# A nanobody against the sulfur carrier subunit of molybdopterin synthase

The surface covered by this nanobody lay across the strands and adjoining loops of the molybdopterin synthase sulfur carrier subunit from the Terrabacteria group. It combined hydrophobic side chains with charged and polar ones.

Target sequence: MTNVKVIFFGQLRTFTGTRERTISLEDSADLSHLISRLNEEYDNFEAQINSIKGLRILVNGREYELTGGLNTPLYEGDTVVFLPPVFGG

Starting nanobody (VHH): QVQLQESGGGLVQPGGSLRLSCAASGSISLIILEGWYRQDPGKGRELVALILSSGFPDYAGSVKGRFTISRDNAKNTVYLEMSSLKPEDTAVYYCNALAILKDGDLPDFWGQGTQVTVSS

Co-folded model of the target and the binder:
């Protein structure tokens, strides 16, 4: 089992009702597996994140496009942040 | 364990400039992102600007084009350069950091706040 900490910002914090969660994944899981697991826990989670224009996903502080996209491998103790954009005043 | 210290606030006339600093000290494993929030009396804290560990910044619409956030990784210090200041920018400004500790804790690290007053 691989334990990953997930941090929610903005509207995702409201949607999930929490700042953070620890999620247990199978070994060798990637970011897509984490999103699927979150979608099981929070109804329509995947649709929610897909609807947020400009959403950033950070894996240990790096944007996921730079770490392998949805295939970014996840390891024990990793932190994944779902960060909607700040703008909109 | 981790301390954030803001400085650089003060009284300035409309159109003026200030630079806020946020120095981090203590045992820091990894900072994921840092932000500046501001708060009017009796209201909640509003996110003003954030900066990712990569250096990528993002801004609230009300300050975009006037404020610049930056980080000096060697000093563990984040700056908010504020220009073209308006009376509505008057607030207590707080630095916040999202940091990963080795044990997985993600405490909210907040500074004590620094007052910015824009008044004619």
């Amino acid at each position: 089992m691989t334990n990953v900490k997930v941090i929610f910002f903005g509207q995702l914090r409201t949607f999930t009702g929490t700042r953070e969660r620890t999620i247990s994944l199978e070994d060798s899981a990637d970011l897509s597996h984490l999103i699927s697991r979150l979608n099981e826990e929070y109804d329509n989670f995947e649709a929610q994140i897909n609807s947020i224009k400009g959403l950033r996903i950070l894996v240990n502080g790096r944007e996921y496009e730079l770490t392998g996209g949805l295939n970014t491998p996840l390891y024990e103790g990793d932190t994944v942040v779902f960060l909607p954009p700040v703008f909109g005043g | 364990q981790v301390q954030l210290q803001e400085s650089g606030g003060g009284l300035v006339q409309p159109g003026g400039s200030l630079r806020l600093s946020c120095a981090a000290s203590g045992s820091i494993s990894l900072i994921i992102l840092e932000g500046w929030y501001r708060q009017d009396p009796g209201k909640g804290r509003e996110l003003v600007a954030l900066i990712l560990s990569s250096g990528f910044p993002d801004y609230a619409g009300s300050v975009k084009g006037r404020f610049t956030i930056s980080r000096d990784n060697a000093k563990n210090t984040v700056y908010l350069e504020m220009s073209s200041l308006k009376p509505e920018d008057t607030a207590v400004y707080y630095c916040n950091a999202l940091a990963i500790l080795k044990d997985g804790d993600l405490p909210d690290f907040w500074g004590q706040g620094t007052q910015v007053t824009v008044s004619s």

The target's strands supplied the hydrophobic Ile7, Phe9, Leu58, Val81 and Leu83, along with Lys5, Glu20, Arg56 and Thr79. Its loops added Arg19, Asn60, Gly61, Glu63, Val86 and Phe87. Below, residues belong to the nanobody unless marked as the target's, and numbering is sequential, without an antibody scheme.

All structures and outcomes were computed, so every comparison rests on a predicted interface and none on an experiment. Each mutant was built on the parent sequence, the best design up to that point, and replaced it only by scoring above it.

## The three CDR loops

L50K+S53L+G104F changed two CDR2 residues and one in CDR3. Their original partners were unknown, because the starting nanobody could not be placed reliably on the target. The mutant scored below the parent sequence. Its placement was also uncertain, leaving no contacts to explain the result.

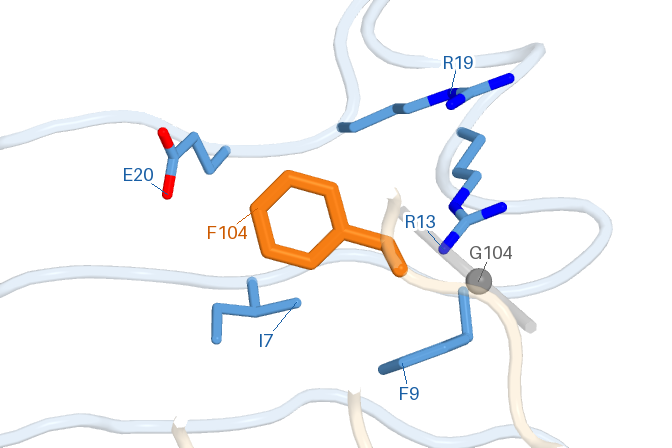
G104F near target Ile7, Phe9 and Arg19, with the old binder overlaid on the new pose, the old side chain gray, the new one orange and target residues blue. Each close-up shows one of several predicted models, with close polar atoms joined by dashes; the text follows the consensus of the predictions, so the two can differ.

L52G+P107I+D108A removed a CDR2 side chain and exchanged a proline and an acid in CDR3, all without known partners. It came out behind in the prediction. No dependable pose emerged to show why.

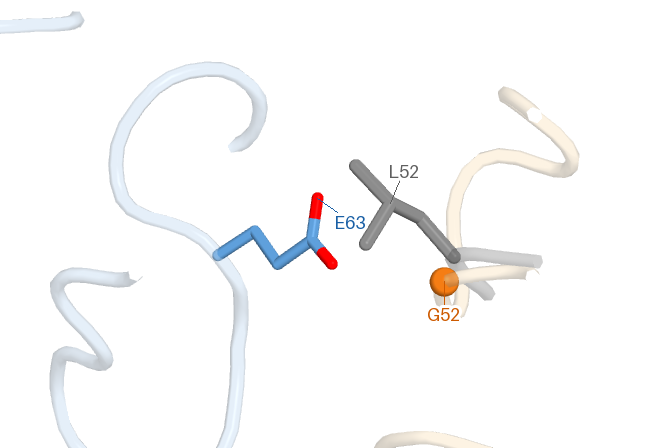
L52G near target Glu63, with the old binder overlaid on the new pose.

S29R+L52I+D105P altered one residue in each CDR of the same unplaced nanobody. The modelled interface improved, and this became the parent sequence. Ile52 lay against target Leu58 and Glu63, Pro105 grazed target Lys5 and Glu20, and Arg29 had no consistent partner. Isoleucine branches closer to the backbone than leucine and may have fitted this patch better, although proline could also have helped by stiffening CDR3.

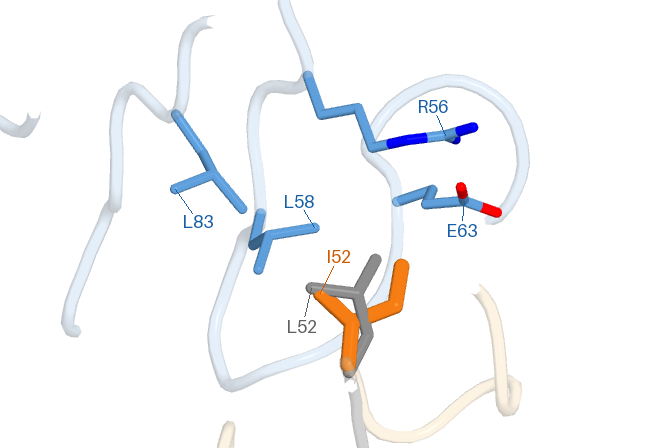
L52I among target Arg56, Leu58, Glu63 and Leu83.

## Around target Gly61 and Phe9

In I32L+I52L+P107E, the outgoing Ile32 had touched target Asn60 and Gly61, Ile52 had met target Leu58 and Glu63, and Pro107 had brushed target Lys5, Ile7 and Glu20. This mutant scored far below the parent sequence and could no longer be placed with confidence. Altered branching may have spoiled the packing, or the new glutamate may have been repelled by target Glu20.

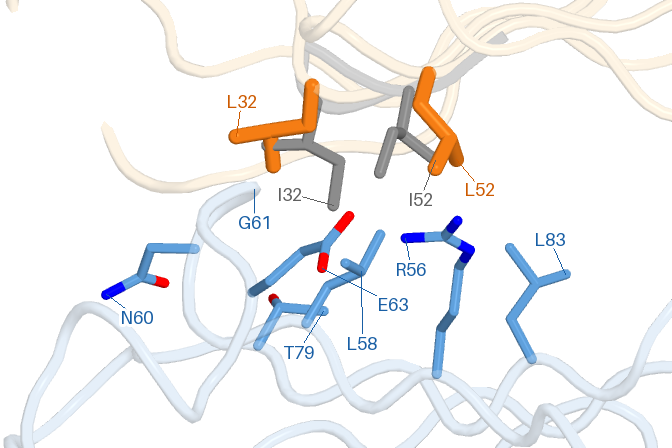
I32L+I52L with target Leu58, Asn60, Gly61 and Glu63.

L33I+L98N+P107A replaced Leu33, which had rested on target Phe9, Leu98, on target Ile7 and Phe9, and the lightly engaged Pro107. It came out ahead, and all three mutations were carried forward. Ile33 reached target Phe9 and Leu83, Asn98 kept target Phe9 while hydrogen-bonding to target Arg19, and Ala107 made no lasting contact.

The pose shifted as well. Ile32 left target Asn60 and Gly61 for target Phe9, Leu30 picked up target Asn60 and Thr79, and Leu50 lost target Leu83. Fuller burial of the target's aromatic ring, with a polar amide beside the arginine, could explain the gain, but no single mutation could be credited.

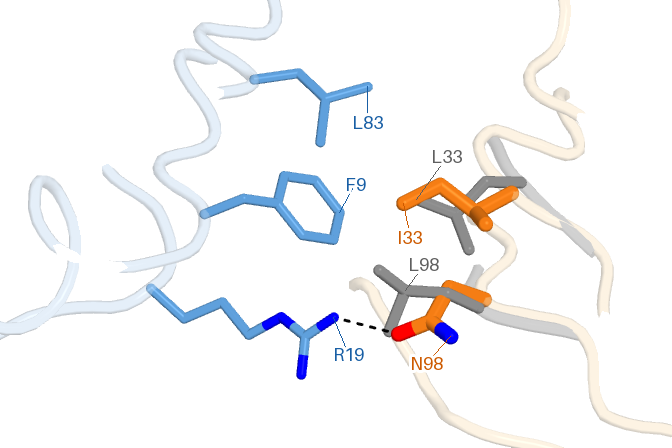
L33I+L98N with target Phe9, Arg19 and Leu83, the old binder overlaid on the new pose.

I32K+S54N changed Ile32, now against target Phe9 and Val81, and Ser54, which had hydrogen-bonded to target Glu63 and, backbone to backbone, to target Gly61. The modelled interface deteriorated sharply, and no reliable pose remained. Burying a lysine's charge among hydrophobic groups was probably costly, and asparagine may have been too large for the serine's place.

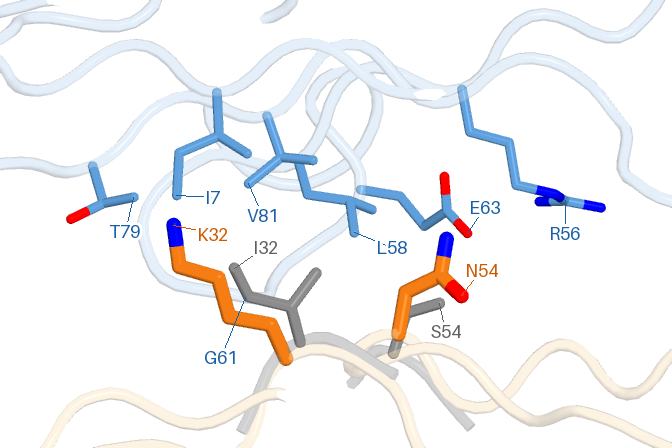
I32K+S54N overlaid on the parent's pose, near target Gly61, Glu63 and Val81.

## CDR2 and the CDR3 edge

Before S53Y+F56I+L106F, Ser53 had hydrogen-bonded to the backbone of target Gly61, and Phe56 had leaned on target Arg56. Leu106 had touched target Ile7 and Arg19, its backbone bonding to target Glu20. The mutant came out far behind. Tyr53 still touched target Gly61 but lacked the hydrogen bond, Ile56 met target Glu63 instead of the arginine, and Phe106 kept the packing without the backbone bond. Leu30, Ile32 and Ile52 also lost contacts, suggesting a disturbance that spread across the interface.

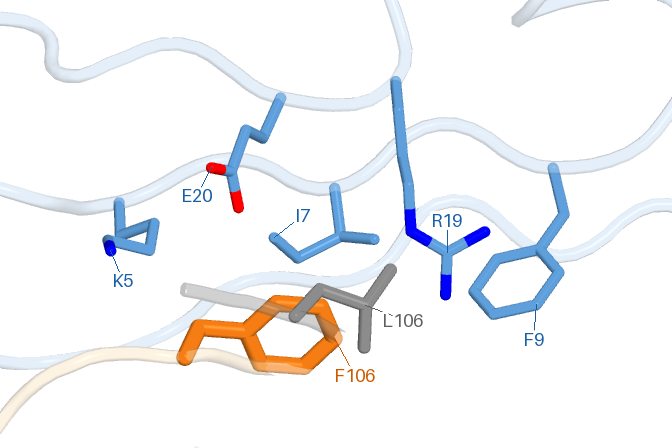
L106F beside target Ile7, Arg19 and Glu20.

I52V+D58H shortened Ile52, which had spanned target Leu58 and Leu83, and replaced Asp58, which had lain against target Phe87. It scored far below the parent sequence, with no trustworthy placement. Valine retains isoleucine's branching but lacks one carbon, so reach may have mattered too, though the histidine could equally have been responsible.

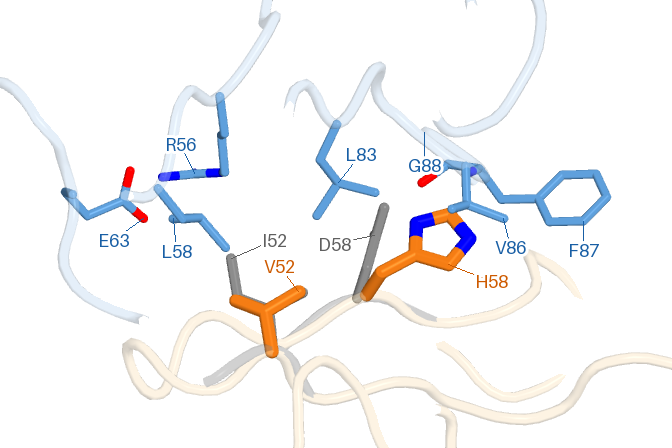
I52V+D58H overlaid on the parent's pose, near target Leu58, Leu83 and Phe87.

## Beside target Phe9 and Ile7

N98L+K102R restored leucine where Asn98 had contacted target Phe9 and Arg19, and exchanged Lys102, which had no regular partner. The prediction put it behind the parent sequence. Leu98 still met target Phe9 but could not hydrogen-bond to the arginine, while Arg102 stayed unengaged. The missing bond was therefore a plausible cause.

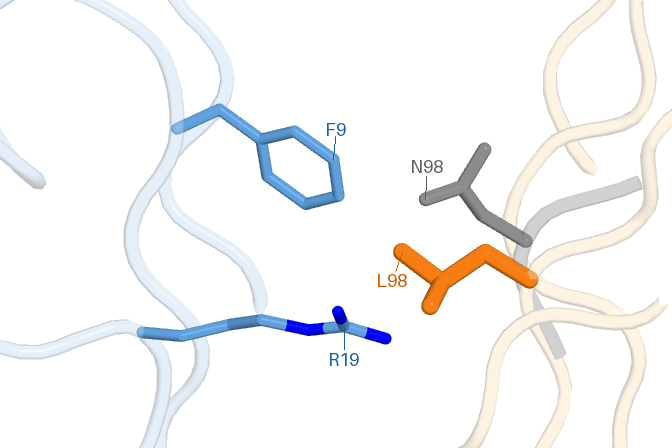
N98L beside target Phe9 and Arg19.

With I33V+I100P, the outgoing residues were Ile33, on target Phe9 and Leu83, and Ile100, on target Ile7 and Thr79. The modelled interface deteriorated greatly, and the pose became uncertain. Both mutations trimmed hydrophobic surface, and proline may also have distorted the CDR3 backbone.

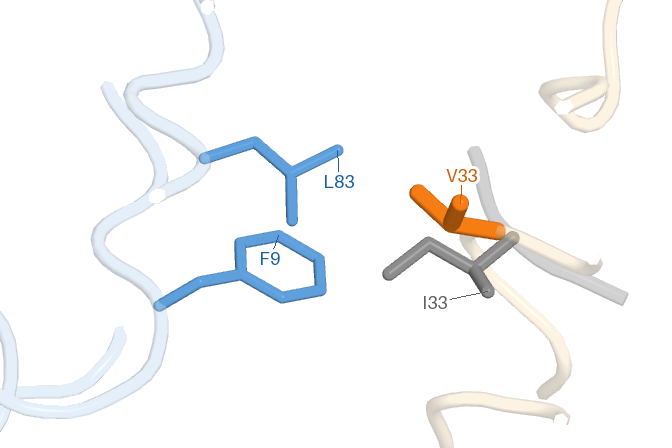
I33V beside target Phe9 and Leu83.

## The patch around target Leu58 and Leu83

I52V+S54G+F56W changed Ile52 on the two target leucines, Ser54 at target Gly61 and Glu63, and Phe56 on target Arg56. This combination fell far behind, and the nanobody had no well-defined position. Glycine cannot supply serine's hydroxyl and makes a loop more flexible, which may have compounded the size changes on either side.

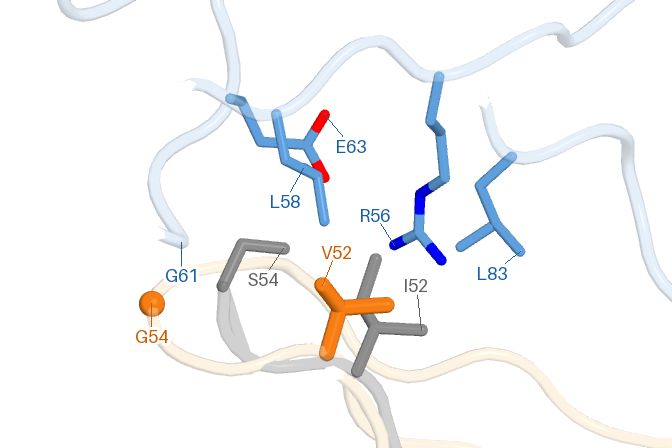
I52V+S54G with target Leu58, Gly61, Glu63 and Leu83.

I33L+S53Y+F56N replaced the partners of target Phe9 and Leu83 (Ile33), target Gly61 (Ser53) and target Arg56 (Phe56). It scored far below the parent sequence. Leu33 kept its neighbors, but Tyr53 only skimmed target Gly61, and Asn56 made a backbone hydrogen bond to target Arg56 in place of the ring's packing. Ser54 lost its hydrogen bonds, and Ile52 traded target Leu83 for target Glu63. The bulky tyrosine may have pushed CDR2 off the target loop.

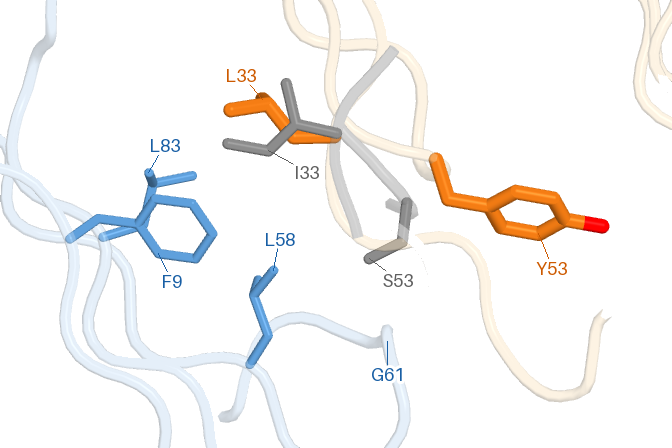
I33L+S53Y with target Phe9, Gly61 and Leu83.

R29S+I33L+I52L returned three positions to their starting residues. Arg29 had by now formed a hydrogen bond to target Thr79, and the isoleucines had together covered target Phe9, Leu58 and Leu83. A large deterioration of the modelled interface followed, leaving no credible pose. Leucine and isoleucine are similarly hydrophobic, so side-chain shape or the loss of the arginine seemed the likelier cause.

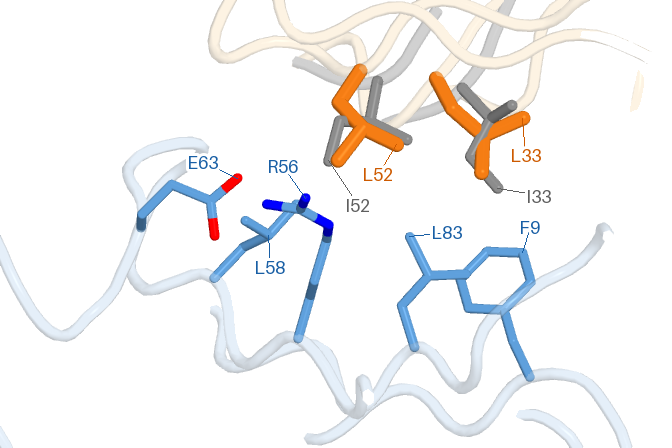
I33L+I52L near target Phe9, Leu58 and Leu83.

I33Y+I52T+S53G changed the same isoleucines on that hydrophobic patch, plus Ser53 at target Gly61. The mutant came out far behind and could not be positioned reliably. Crowding by tyrosine, threonine's polarity against the target leucines and removal of the serine hydroxyl were all possible reasons.

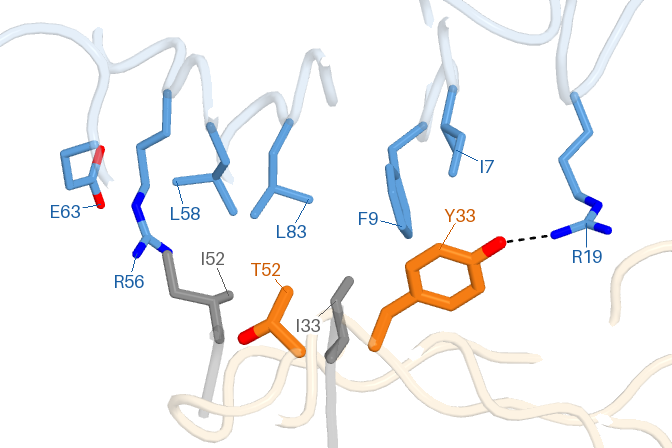
I33Y+I52T near target Ile7, Phe9, Leu58 and Leu83.

In I52F+F56E+Y59S, Ile52 had sat on the target leucines, Phe56 had covered target Arg56, and Tyr59 had just reached target Phe87. The mutant scored far below the parent sequence. Although glutamate could in principle pair with the arginine, no convincing pose appeared. A rigid ring at position 52 may have fitted poorly, and the rings removed at 56 and 59 may have been missed.

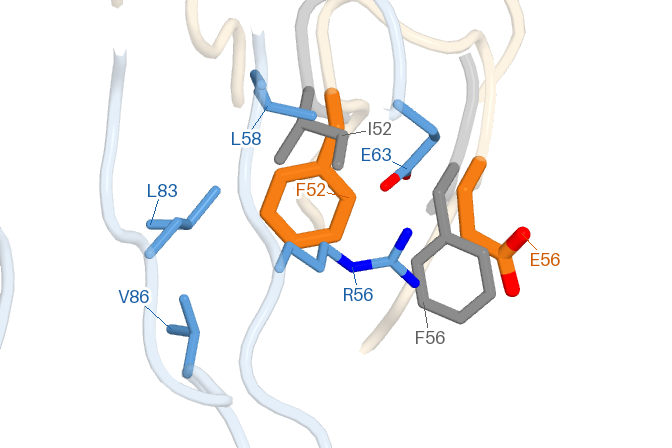
I52F+F56E near target Arg56, Leu58 and Leu83.

## CDR2 and the base of CDR3

P57A+A99V changed a CDR2 proline and a CDR3 alanine, neither in sustained contact with the target. The modelled interface improved, making this the new parent sequence. Ala57 and Val99 were also without steady partners, but the Gly104 backbone gained a hydrogen bond to target Lys5, and Leu30 exchanged target Thr79 for target Gly61. The benefit was presumably indirect, perhaps through the way the loops were held.

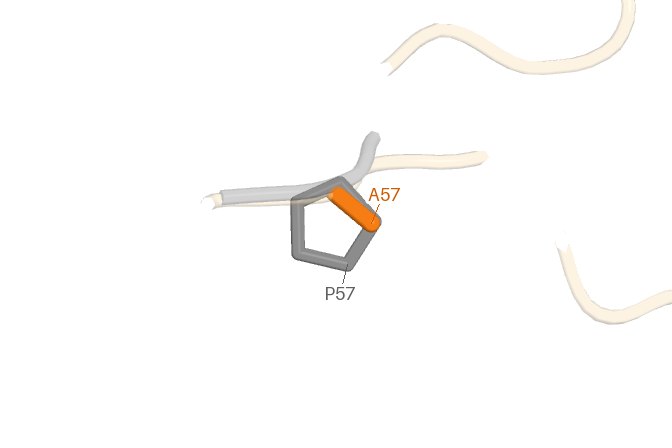
P57A, with no target residue near enough to be drawn.

R29S+I33L+N98L reverted Arg29, bonded to target Thr79, Ile33, on target Phe9 and Leu83, and Asn98, whose remaining partner was target Phe9. It came out far behind in the prediction. Ser29 found no stable partner and Leu33 merely grazed target Phe9, while Leu98 stayed against that ring. The contacts pointed to the CDR1 losses as likely contributors.

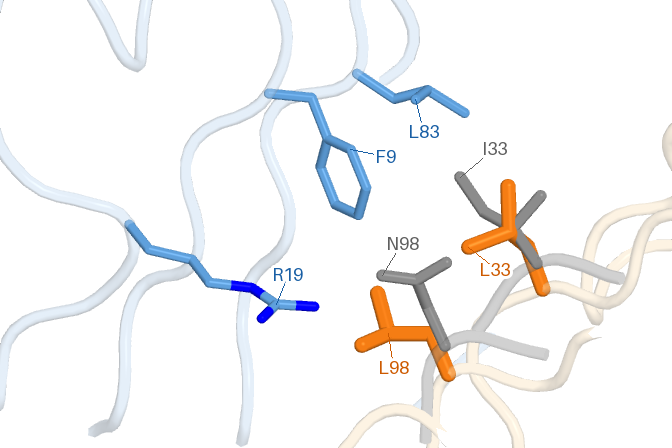
I33L+N98L with target Phe9, Arg19 and Leu83.

## Across the hydrophobic strands

I52L+N98L put leucines in place of Ile52, on target Leu58 and Leu83, and Asn98, on target Phe9. This mutant scored below the parent sequence. Both leucines kept those partners, so local contacts did not explain the outcome. Farther away, Leu30 lost target Gly61, Ile100 moved from target Ile7 to target Lys5, Gly104 lost its hydrogen bond, and Leu106 gained packing against target Glu20. The loops may have settled less favorably.

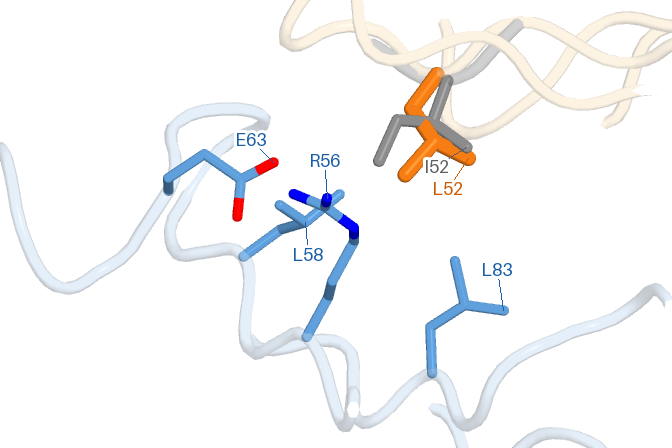
I52L among target Arg56, Leu58, Glu63 and Leu83.

I32Y+L50M+I52W replaced Ile32 on target Phe9 and Val81, Leu50 on target Val86 and Phe87, and Ile52 on the target leucines. The modelled interface deteriorated severely, and the placement became unreliable. Two large aromatic side chains probably exceeded the space that the isoleucines had filled.

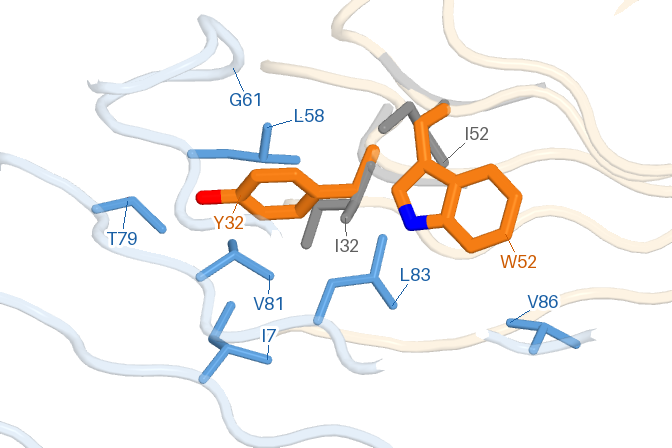
I32Y+I52W overlaid on the parent's pose, near target Leu58, Val81 and Leu83.

## The whole interface

The best design carried S29R+L33I+L52I+P57A+L98N+A99V+D105P+P107A. It scored far above the starting nanobody, and its interface was predicted with confidence.

Final sequence: QVQLQESGGGLVQPGGSLRLSCAASGSIRLIIIEGWYRQDPGKGRELVALIISSGFADYAGSVKGRFTISRDNAKNTVYLEMSSLKPEDTAVYYCNANVILKDGPLADFWGQGTQVTVSS

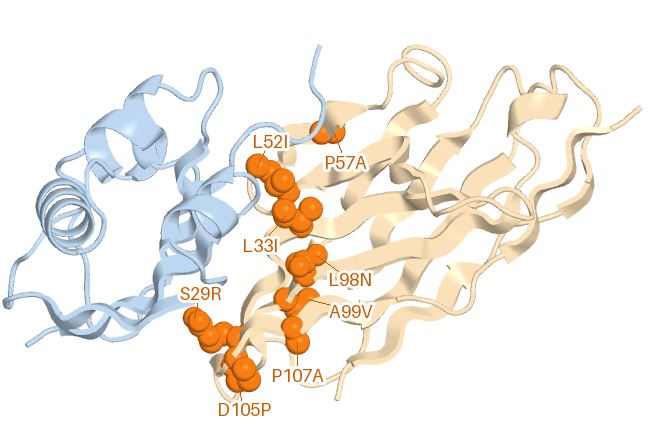
The final complex, with the target pale blue, the nanobody pale orange and side chains that differ from the start as orange spheres.

The predictions favored a center of medium-sized, beta-branched hydrophobic residues: Ile32, Ile33 and Ile52 over target Phe9, Leu58, Val81 and Leu83. Beside it, they favored small hydrogen-bonding serines at 53 and 54 against the target's Gly61 to Glu63 loop, Phe56 on target Arg56, and asparagine over leucine at 98.

Around the rim, Arg29 hydrogen-bonded to target Thr79, Leu30 covered target Asn60 and Gly61, and Leu47, Leu50, Asp58 and Ala60 gathered around target Phe87. In CDR3, Ile100 and Leu106 met target Ile7, the Gly104 backbone bonded to target Lys5, and Asp108 formed a salt bridge with target Arg19.

Because every mutant combined mutations, preferences at single positions remain inferences. With that caution, the predictions favored keeping the three central isoleucines and avoiding aromatic, charged, polar or shorter replacements in that cluster, and even leucine. They also favored keeping both CDR2 serines over either larger residues or glycine.